An exposed strand edge poses a particular chemical problem: its backbone needs hydrogen-bond partners, while the nonpolar and charged side chains around it need very different neighbours. Such a site, on a PqqD family protein from Eubacteriales, was the target for an antibody Fv.

Target sequence: MKLKDGFIAYNTGDENLLVATGEAGKSFNGIVRNNETAAFIAELLKNEITEDEIVNKILEEYDVDEKTARKDVKKLLDTFKREGFLE

Starting design: VH: DVQLVESGGGLVQPGGSRKLSCAASGFTFEDFDMHWVRQAPEMGLEWVAYIRPDGSKKYYGDTVKGRFTISRDNPKNTLFLQMTSLRSEDTAMYYCARTGGGGFVVYYWIDYWGQGTSVTVSS VL: NIMLTQSPSSLAVSAGERVTMSCKSTQSVLHEQIKKIYFAWYQQKPGQSPKLLIYWASTRASGVPDRFTGSGSGTDFTLTINSVQPEDLAVYYCHQYLKLHTFGGGTKLEIK

Here is the predicted structure of the unmutated complex.
Amino acid sequence: MKLKDGFIAYNTGDENLLVATGEAGKSFNGIVRNNETAAFIAELLKNEITEDEIVNKILEEYDVDEKTARKDVKKLLDTFKREGFLE
Amino acid sequence: DVQLVESGGGLVQPGGSRKLSCAASGFTFEDFDMHWVRQAPEMGLEWVAYIRPDGSKKYYGDTVKGRFTISRDNPKNTLFLQMTSLRSEDTAMYYCARTGGGGFVVYYWIDYWGQGTSVTVSS
Amino acid sequence: NIMLTQSPSSLAVSAGERVTMSCKSTQSVLHEQIKKIYFAWYQQKPGQSPKLLIYWASTRASGVPDRFTGSGSGTDFTLTINSVQPEDLAVYYCHQYLKLHTFGGGTKLEIK
Repeated sequence: MKLKDGFIAYNTGDENLLVATGEAGKSFNGIVRNNETAAFIAELLKNEITEDEIVNKILEEYDVDEKTARKDVKKLLDTFKREGFLE
Repeated sequence: DVQLVESGGGLVQPGGSRKLSCAASGFTFEDFDMHWVRQAPEMGLEWVAYIRPDGSKKYYGDTVKGRFTISRDNPKNTLFLQMTSLRSEDTAMYYCARTGGGGFVVYYWIDYWGQGTSVTVSS
Repeated sequence: NIMLTQSPSSLAVSAGERVTMSCKSTQSVLHEQIKKIYFAWYQQKPGQSPKLLIYWASTRASGVPDRFTGSGSGTDFTLTINSVQPEDLAVYYCHQYLKLHTFGGGTKLEIK
């Protein structure tokens, strides 16, 4: 799975934003407001990656158990699928 | 169906206090930014306050800053507005309102409004 | 603070006529990095709560008829109703959401 081309990340000090332009912007009129973990996952999704690989990257970067990591990763990916952000 | 039901309005004397509640249903309340917006009789809309989904950040309009506190109880799907040092200018219909989006998606504009609860500040 | 001034304060037209109303902001509501115009229009029918019409200055909300058109950029914004219907009797409010939130004073539309 991979993010569609045209997502641009901004850090405004208060917010981690992901804004759709180009192809991604044709179907999405909102703004993605990510926490730190979600911003990390969105960066990984710039290239082709699997859910298991994302979970493994989370476990390497953060002090969290696998069950919690899988739940959090699944929640973000389900949101991105529903909104049509993935190729 | 999305529903926002305000309560706790009524008559209050100047300098008094009042706590408004908004019961939310039909959506995952904890995923949404929430607002209070008010409308004085025969007047326009005035934004009052805004709170993030987790309650981590709160923002206020200049006319209420220091007197009003927005809060939320996510397990109970309830938004609150604690009002203190009330003035006649605070007389209005108070609306509970939801920002569009949900979870990681935010639209910043208001997509649903409650029916309102009336607060009258009068001596 | 970004202030919004709506004009006219009220107007009356016959059904089928084209209506235009204005909202001016004291500062641009374009986010320079994101390139979106943080501006919306709401309709409030008598005895009802406000309802979203237009967001990002020109995008119609779901279920809003094609006769409603939002336009403008920078500081000058227009809501147009191409063929006014009797059910369009309402007060219309503009809203900026770039720097906190501000509403305009409203434009009251009556149908003769």

Nothing was measured in a lab: the structures were predicted, and each effect was judged from a computed assessment of the interface. Antibody residues carry HC (heavy chain) or LC (light chain), and unprefixed residues belong to the target. Numbering is sequential along each chain.

In the starting model, HC F104 and HC V106 paired backbone to backbone with the target's R33 and I31. HC D33 formed a salt bridge with R33, and HC R52 with E15. Each variant was compared with its parent, the best design so far.

The first variant changed LC Q to Y at position 33, where glutamine rested against Y10. The mutation was predicted to be harmless, but was not kept. Tyrosine added contact with I8 and a hydrogen bond to the A9 backbone, so extra contacts alone did not guarantee a gain.

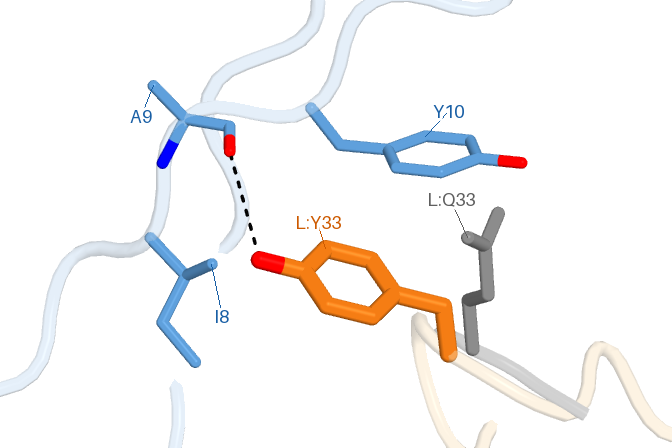
LC Q to Y at position 33, with the old side chain gray, the new one orange, and target I8, A9 and Y10 blue. In every panel, a dashed line is a polar contact in that particular model; a bond that most other predictions lack is treated as absent in the text.

Next came HC V to F at position 105 and V to D at 106, with LC I to L at 34 and K to Y at 36. HC V105 had touched F28 and E83, HC V106 I31 and R33, and LC I34 V19 and I31; LC K36 had grazed N29 and G30. The predicted loss was large, with no reliable pose. Burying aspartate beside I31 may have contributed.

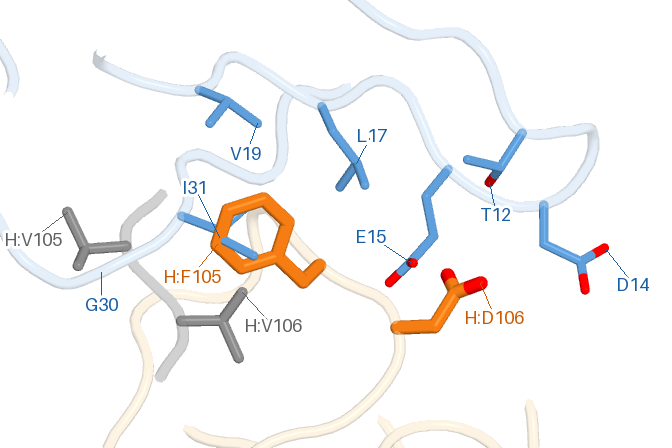
HC V to F at 105 and V to D at 106, overlaid on the parent's pose near E15, V19 and I31.

HC V to Y at position 106 then altered only the valine paired with I31. This variant was predicted to bind far more weakly and could not be placed confidently. The ring probably needed more room than the strand pairing allowed.

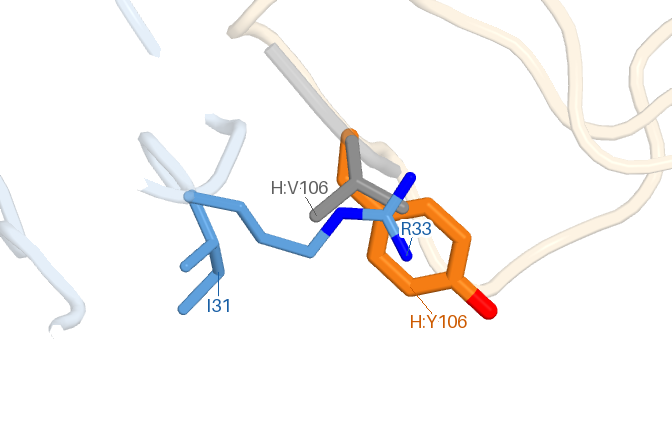
HC V to Y at 106, beside I31 and R33.

LC Y to T at position 55 replaced a framework ring lying against N29. The result was a predicted gain, and this variant became the parent. Threonine made no lasting target contact; removing the ring perhaps eased crowding around the N29 loop.

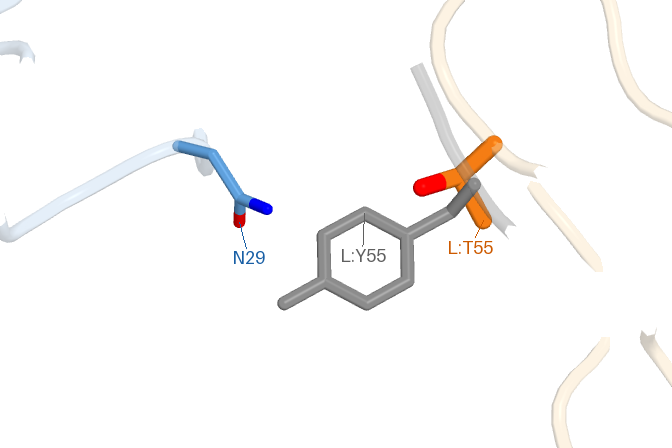
LC Y to T at 55, with N29.

HC Y to N at position 108 removed a ring that leaned on I31. The predicted effect was strongly negative, and no dependable pose emerged. A small polar amide may have been a poor neighbour for that nonpolar side chain.

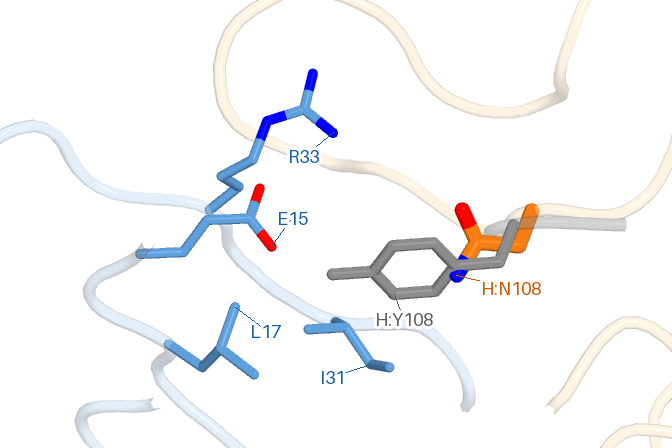
HC Y to N at 108, with E15, L17, I31 and R33.

Another variant combined HC F to L at position 104 and V to Y at 105 with LC Q to K at 33 and Y to N at 97. HC F104 had lain against the helical residues A38, K75, L76 and T79, HC V105 against F28 and E83, and LC Q33 against Y10; LC Y97 had no regular partner. The set was predicted to be very harmful. With the pose uncertain, no single mutation could be blamed.

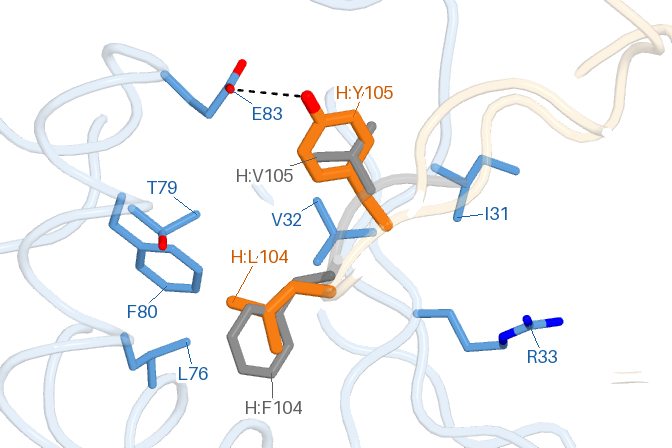
HC F to L at 104 and V to Y at 105, near L76, T79 and E83.

HC F to Y at position 104 and Y to L at 107 came with LC H to D at 31 and Y to F at 38. The old HC rings had met the helices and the N29–G30 loop, respectively; LC Y38 had touched I31, and LC H31 nothing consistently. A predicted loss followed. HC Y104 lacked the K75 contact, HC L107 lost N29, and HC Y50 no longer hydrogen-bonded to R33, any of which might have mattered.

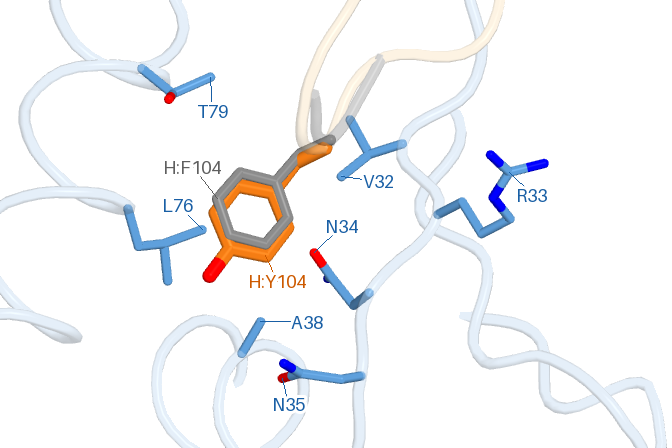
HC F to Y at 104, among R33, A38, L76 and T79.

HC F to Y at position 104 recurred, now with HC Y to L at 50, Y to E at 59 and Y to P at 108. Besides the helix-facing ring, these replaced a hydrogen-bond partner of R33 (HC Y50), a residue without steady contact (HC Y59) and a neighbour of I31 (HC Y108). This variant was predicted to bind far more tightly and became the parent. HC Y104 kept the backbone bond and helix contacts, including K75. HC L50 and HC E59 stood clear, HC P108 only brushed I31, and LC W56 gained side-chain contact with I31 as HC V106 lost it. Proline may have stiffened the loop favorably, though no mutation was isolated.

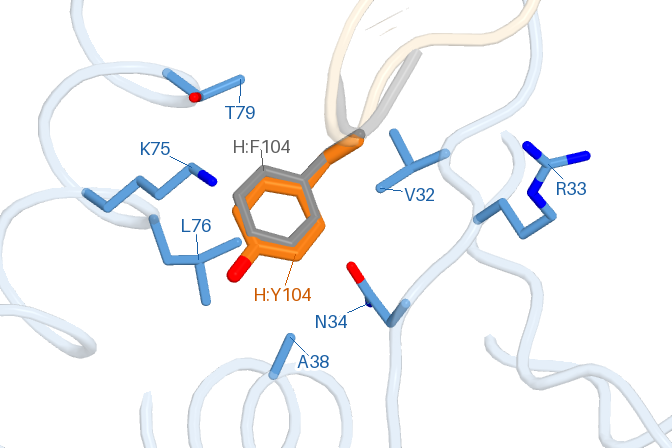
HC F to Y at 104, with R33, A38, K75, L76 and T79.

HC P to D at position 53, V to I at 105 and P to Y at 108 were joined by LC T to Y at 55. The prolines had skimmed R33 and I31, the valine had met F28 and E83, and the threonine had been free. The combination brought a large predicted loss. HC I105 added T79, HC Y108 hydrogen-bonded to E15, and LC Y55 regained N29, but HC Y107 lost F28 and LC Y38 lost I31. The restored rings may have displaced their neighbours.

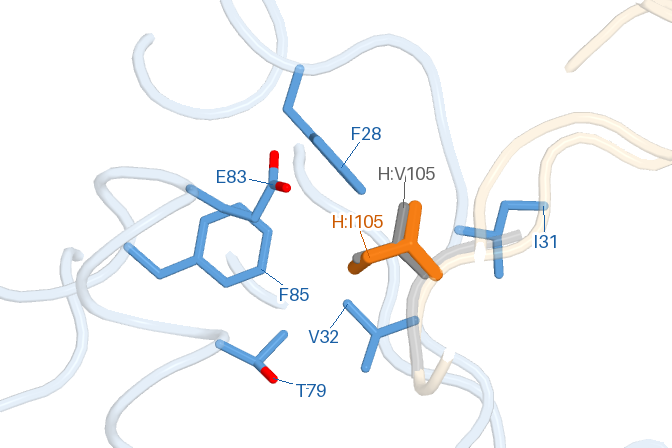
HC V to I at 105, near F28, T79 and E83.

The next variant carried HC D to Y at position 33, P to K at 53 and V to I at 106, plus LC Y to F at 38. The old HC residues had all bordered R33, the aspartate through its salt bridge, while LC Y38 had touched I31. Much weaker binding was predicted, without a settled pose. Removing an acid and adding a lysine near an arginine was a plausible cause.

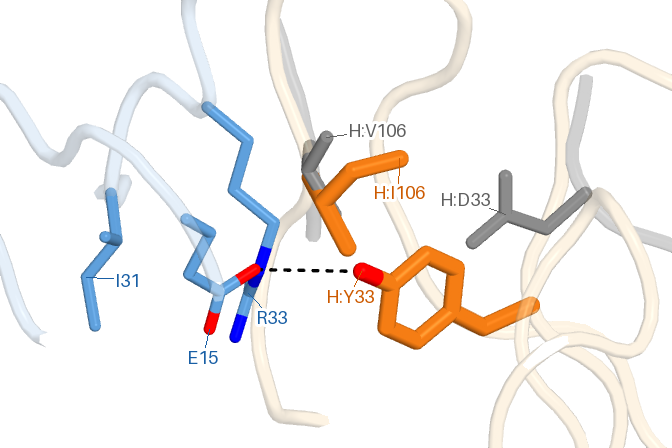
HC V to I at 106 and D to Y at 33, with E15, I31 and R33.

HC P to T at position 53 and Y to I at 104 accompanied LC I to L at 34 and W to F at 56. HC P53 had grazed R33 and HC Y104 had covered the helices; both LC residues had touched I31, and the tryptophan had hydrogen-bonded to the N29 backbone. The predicted effect was sharply negative. HC I104 kept only L76 of the helical contacts, both LC replacements lost I31, and phenylalanine could not supply the hydrogen bond. New contacts with T79 and E83 apparently did not compensate.

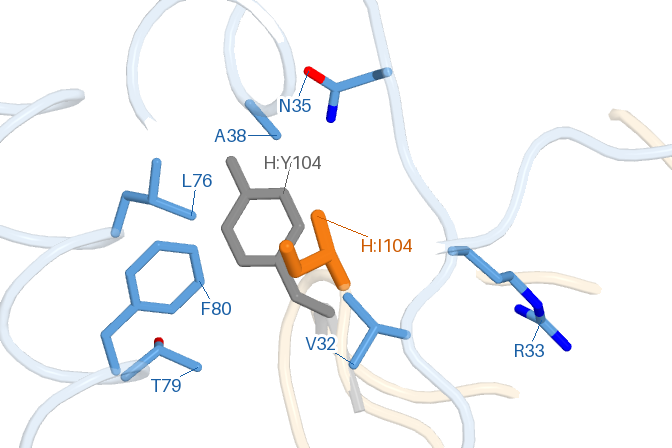
HC Y to I at 104, beside V32, R33 and L76.

HC Y to F at position 104 and Y to L at 107 were tested with LC Q to P at 33 and T to G at 59. In order, the old residues had met the helices, the F28–G30 loop, Y10 and, faintly, N29. The predicted loss was again large, and the pose unreliable. Since phenylalanine had served in earlier parents, the other mutations seemed likelier causes.

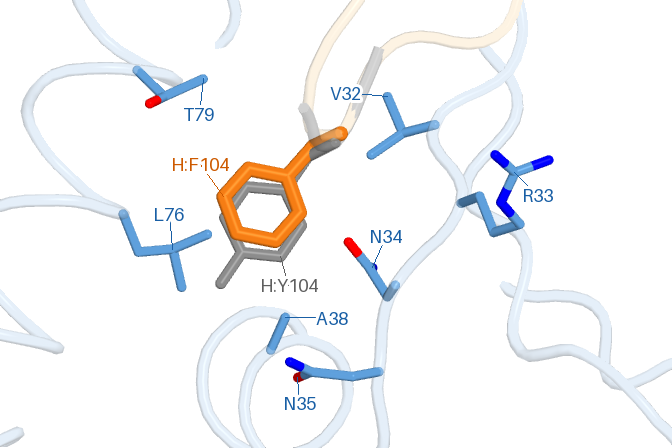
HC Y to F at 104, near R33, A38, L76 and T79.

An all-HC variant changed D to H at position 33, K to R at 57, V to L at 105 and Y to T at 107. The former partners were, respectively, R33, D14 (marginally), F28 with E83, and the F28–G30 loop. These mutations were predicted to be very harmful together. No trustworthy pose remained, possibly because the salt-bridging acid was gone.

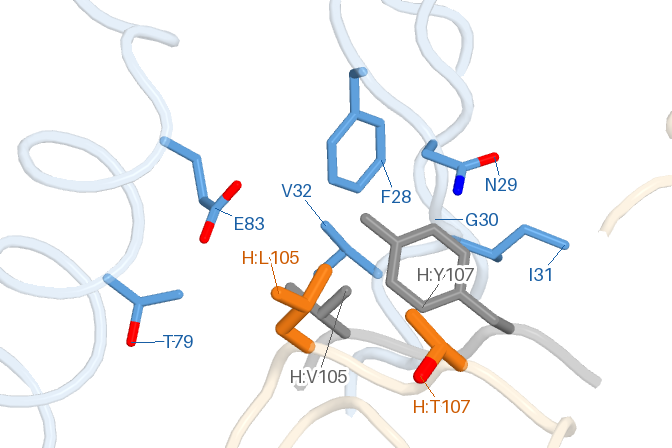
HC V to L at 105 and Y to T at 107, with F28, N29, G30 and E83.

HC P to N at position 53 and V to R at 105 came with LC Q to F at 33 and Y to H at 38. The proline had brushed R33, the valine had met F28 and E83, and the LC pair had touched Y10 and I31. The variant was predicted to bind much more weakly, and its placement was uncertain. Arginine may have fitted poorly against F28, despite the nearby acid.

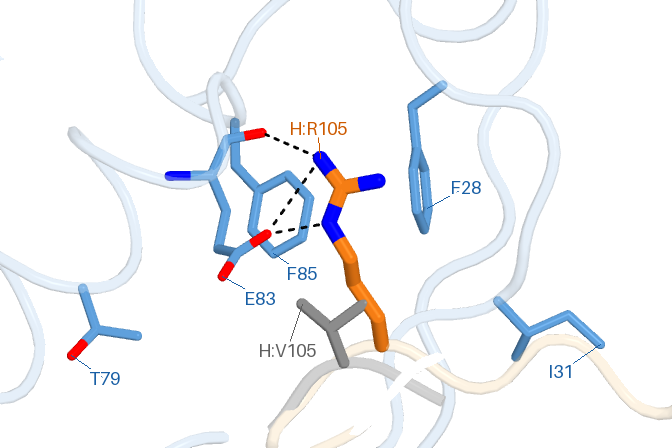
HC V to R at 105, near F28, E83 and F85.

LC Y to L at position 38, made alone, replaced a ring touching I31. It was predicted to be harmful. Leucine held no steady target contact, suggesting that it lacked the ring's reach.

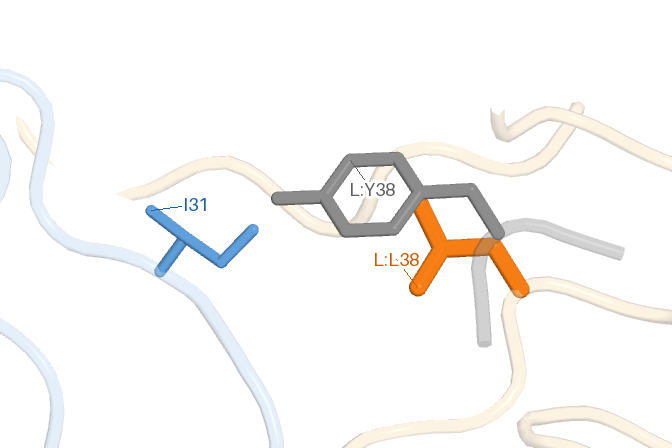
LC Y to L at 38, beside I31.

HC Y to L at position 104 and Y to D at 107 were combined with LC Q to I at 33 and Y to F at 97. The HC rings had covered the helices and the F28–G30 loop, LC Q33 had met Y10, and LC Y97 had stood apart. A large predicted loss resulted. HC L104 kept its backbone bond but packed only against T79 and F80, while HC D107 scarcely reached G30. Lost aromatic packing probably outweighed new hydrogen bonds from LC K36 to N29.

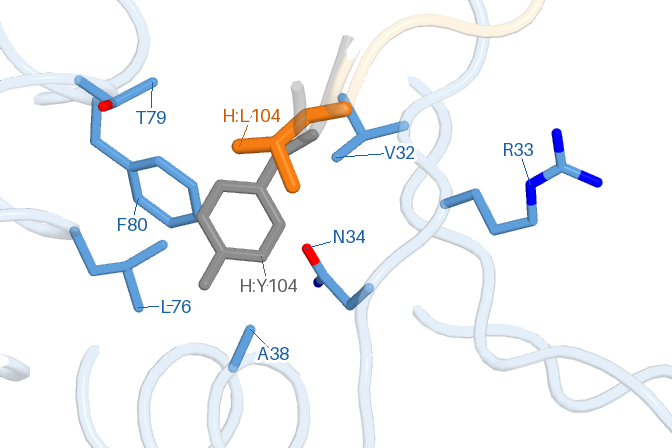
HC Y to L at 104, with R33, T79 and F80.

HC E to Y at position 59, V to L at 105 and W to G at 109 came with LC Q to V at 33. Only HC V105, against F28 and E83, and LC Q33, against Y10, had made steady contacts. The predicted effect was neutral, so the parent stayed. HC L105 additionally reached T79 and F85, while LC V33 lost the hydrogen bond to Y10 and LC Y38 lost I31. Gains and losses may have cancelled.

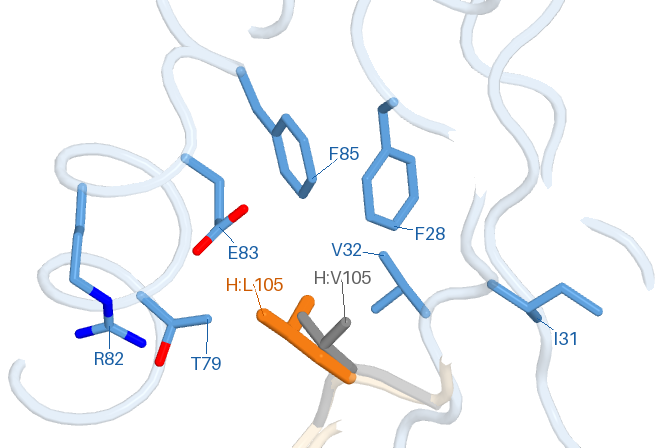
HC V to L at 105, among F28, T79, E83 and F85.

The best design overall thus carried LC T55 with HC L50, E59, Y104 and P108. It had a confidently modelled interface and was predicted to bind far more tightly than the start.

Final design: VH: DVQLVESGGGLVQPGGSRKLSCAASGFTFEDFDMHWVRQAPEMGLEWVALIRPDGSKKEYGDTVKGRFTISRDNPKNTLFLQMTSLRSEDTAMYYCARTGGGGYVVYPWIDYWGQGTSVTVSS VL: NIMLTQSPSSLAVSAGERVTMSCKSTQSVLHEQIKKIYFAWYQQKPGQSPKLLITWASTRASGVPDRFTGSGSGTDFTLTINSVQPEDLAVYYCHQYLKLHTFGGGTKLEIK

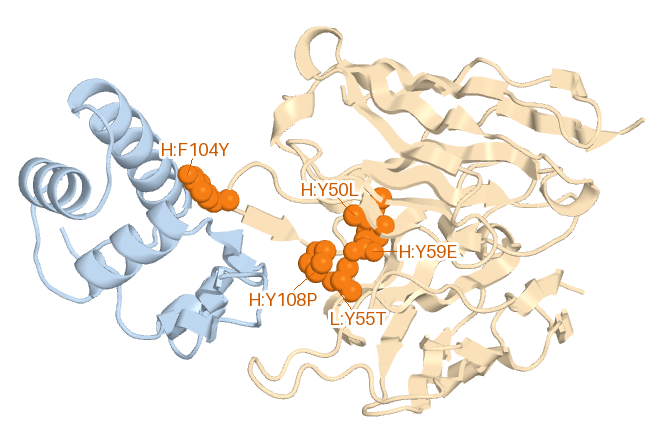
The final complex, with the target pale blue, the binder pale orange and side chains differing from the start as orange spheres.

The predictions favored an HC loop paired with the backbone of I31 and R33, carrying an aromatic ring at HC 104 against the helices, a modest aliphatic side chain at HC 105 against F28, valine at HC 106 and tyrosine at HC 107 along the F28–G30 loop. They also favored an acid at HC 33 opposite R33, and LC I34, LC Y38 and LC W56 around I31. Many of these preferences came from combined mutations and remained tentative. Threonine was preferred to tyrosine at LC 55, proline suited HC 108 in the combination tested, and LC 33 tolerated some variety. The clearest things to avoid were a bulky ring at HC 106, asparagine at HC 108 and leucine at LC 38, followed, less certainly, by new charges at HC 105 to 107 and loss of the acid facing R33.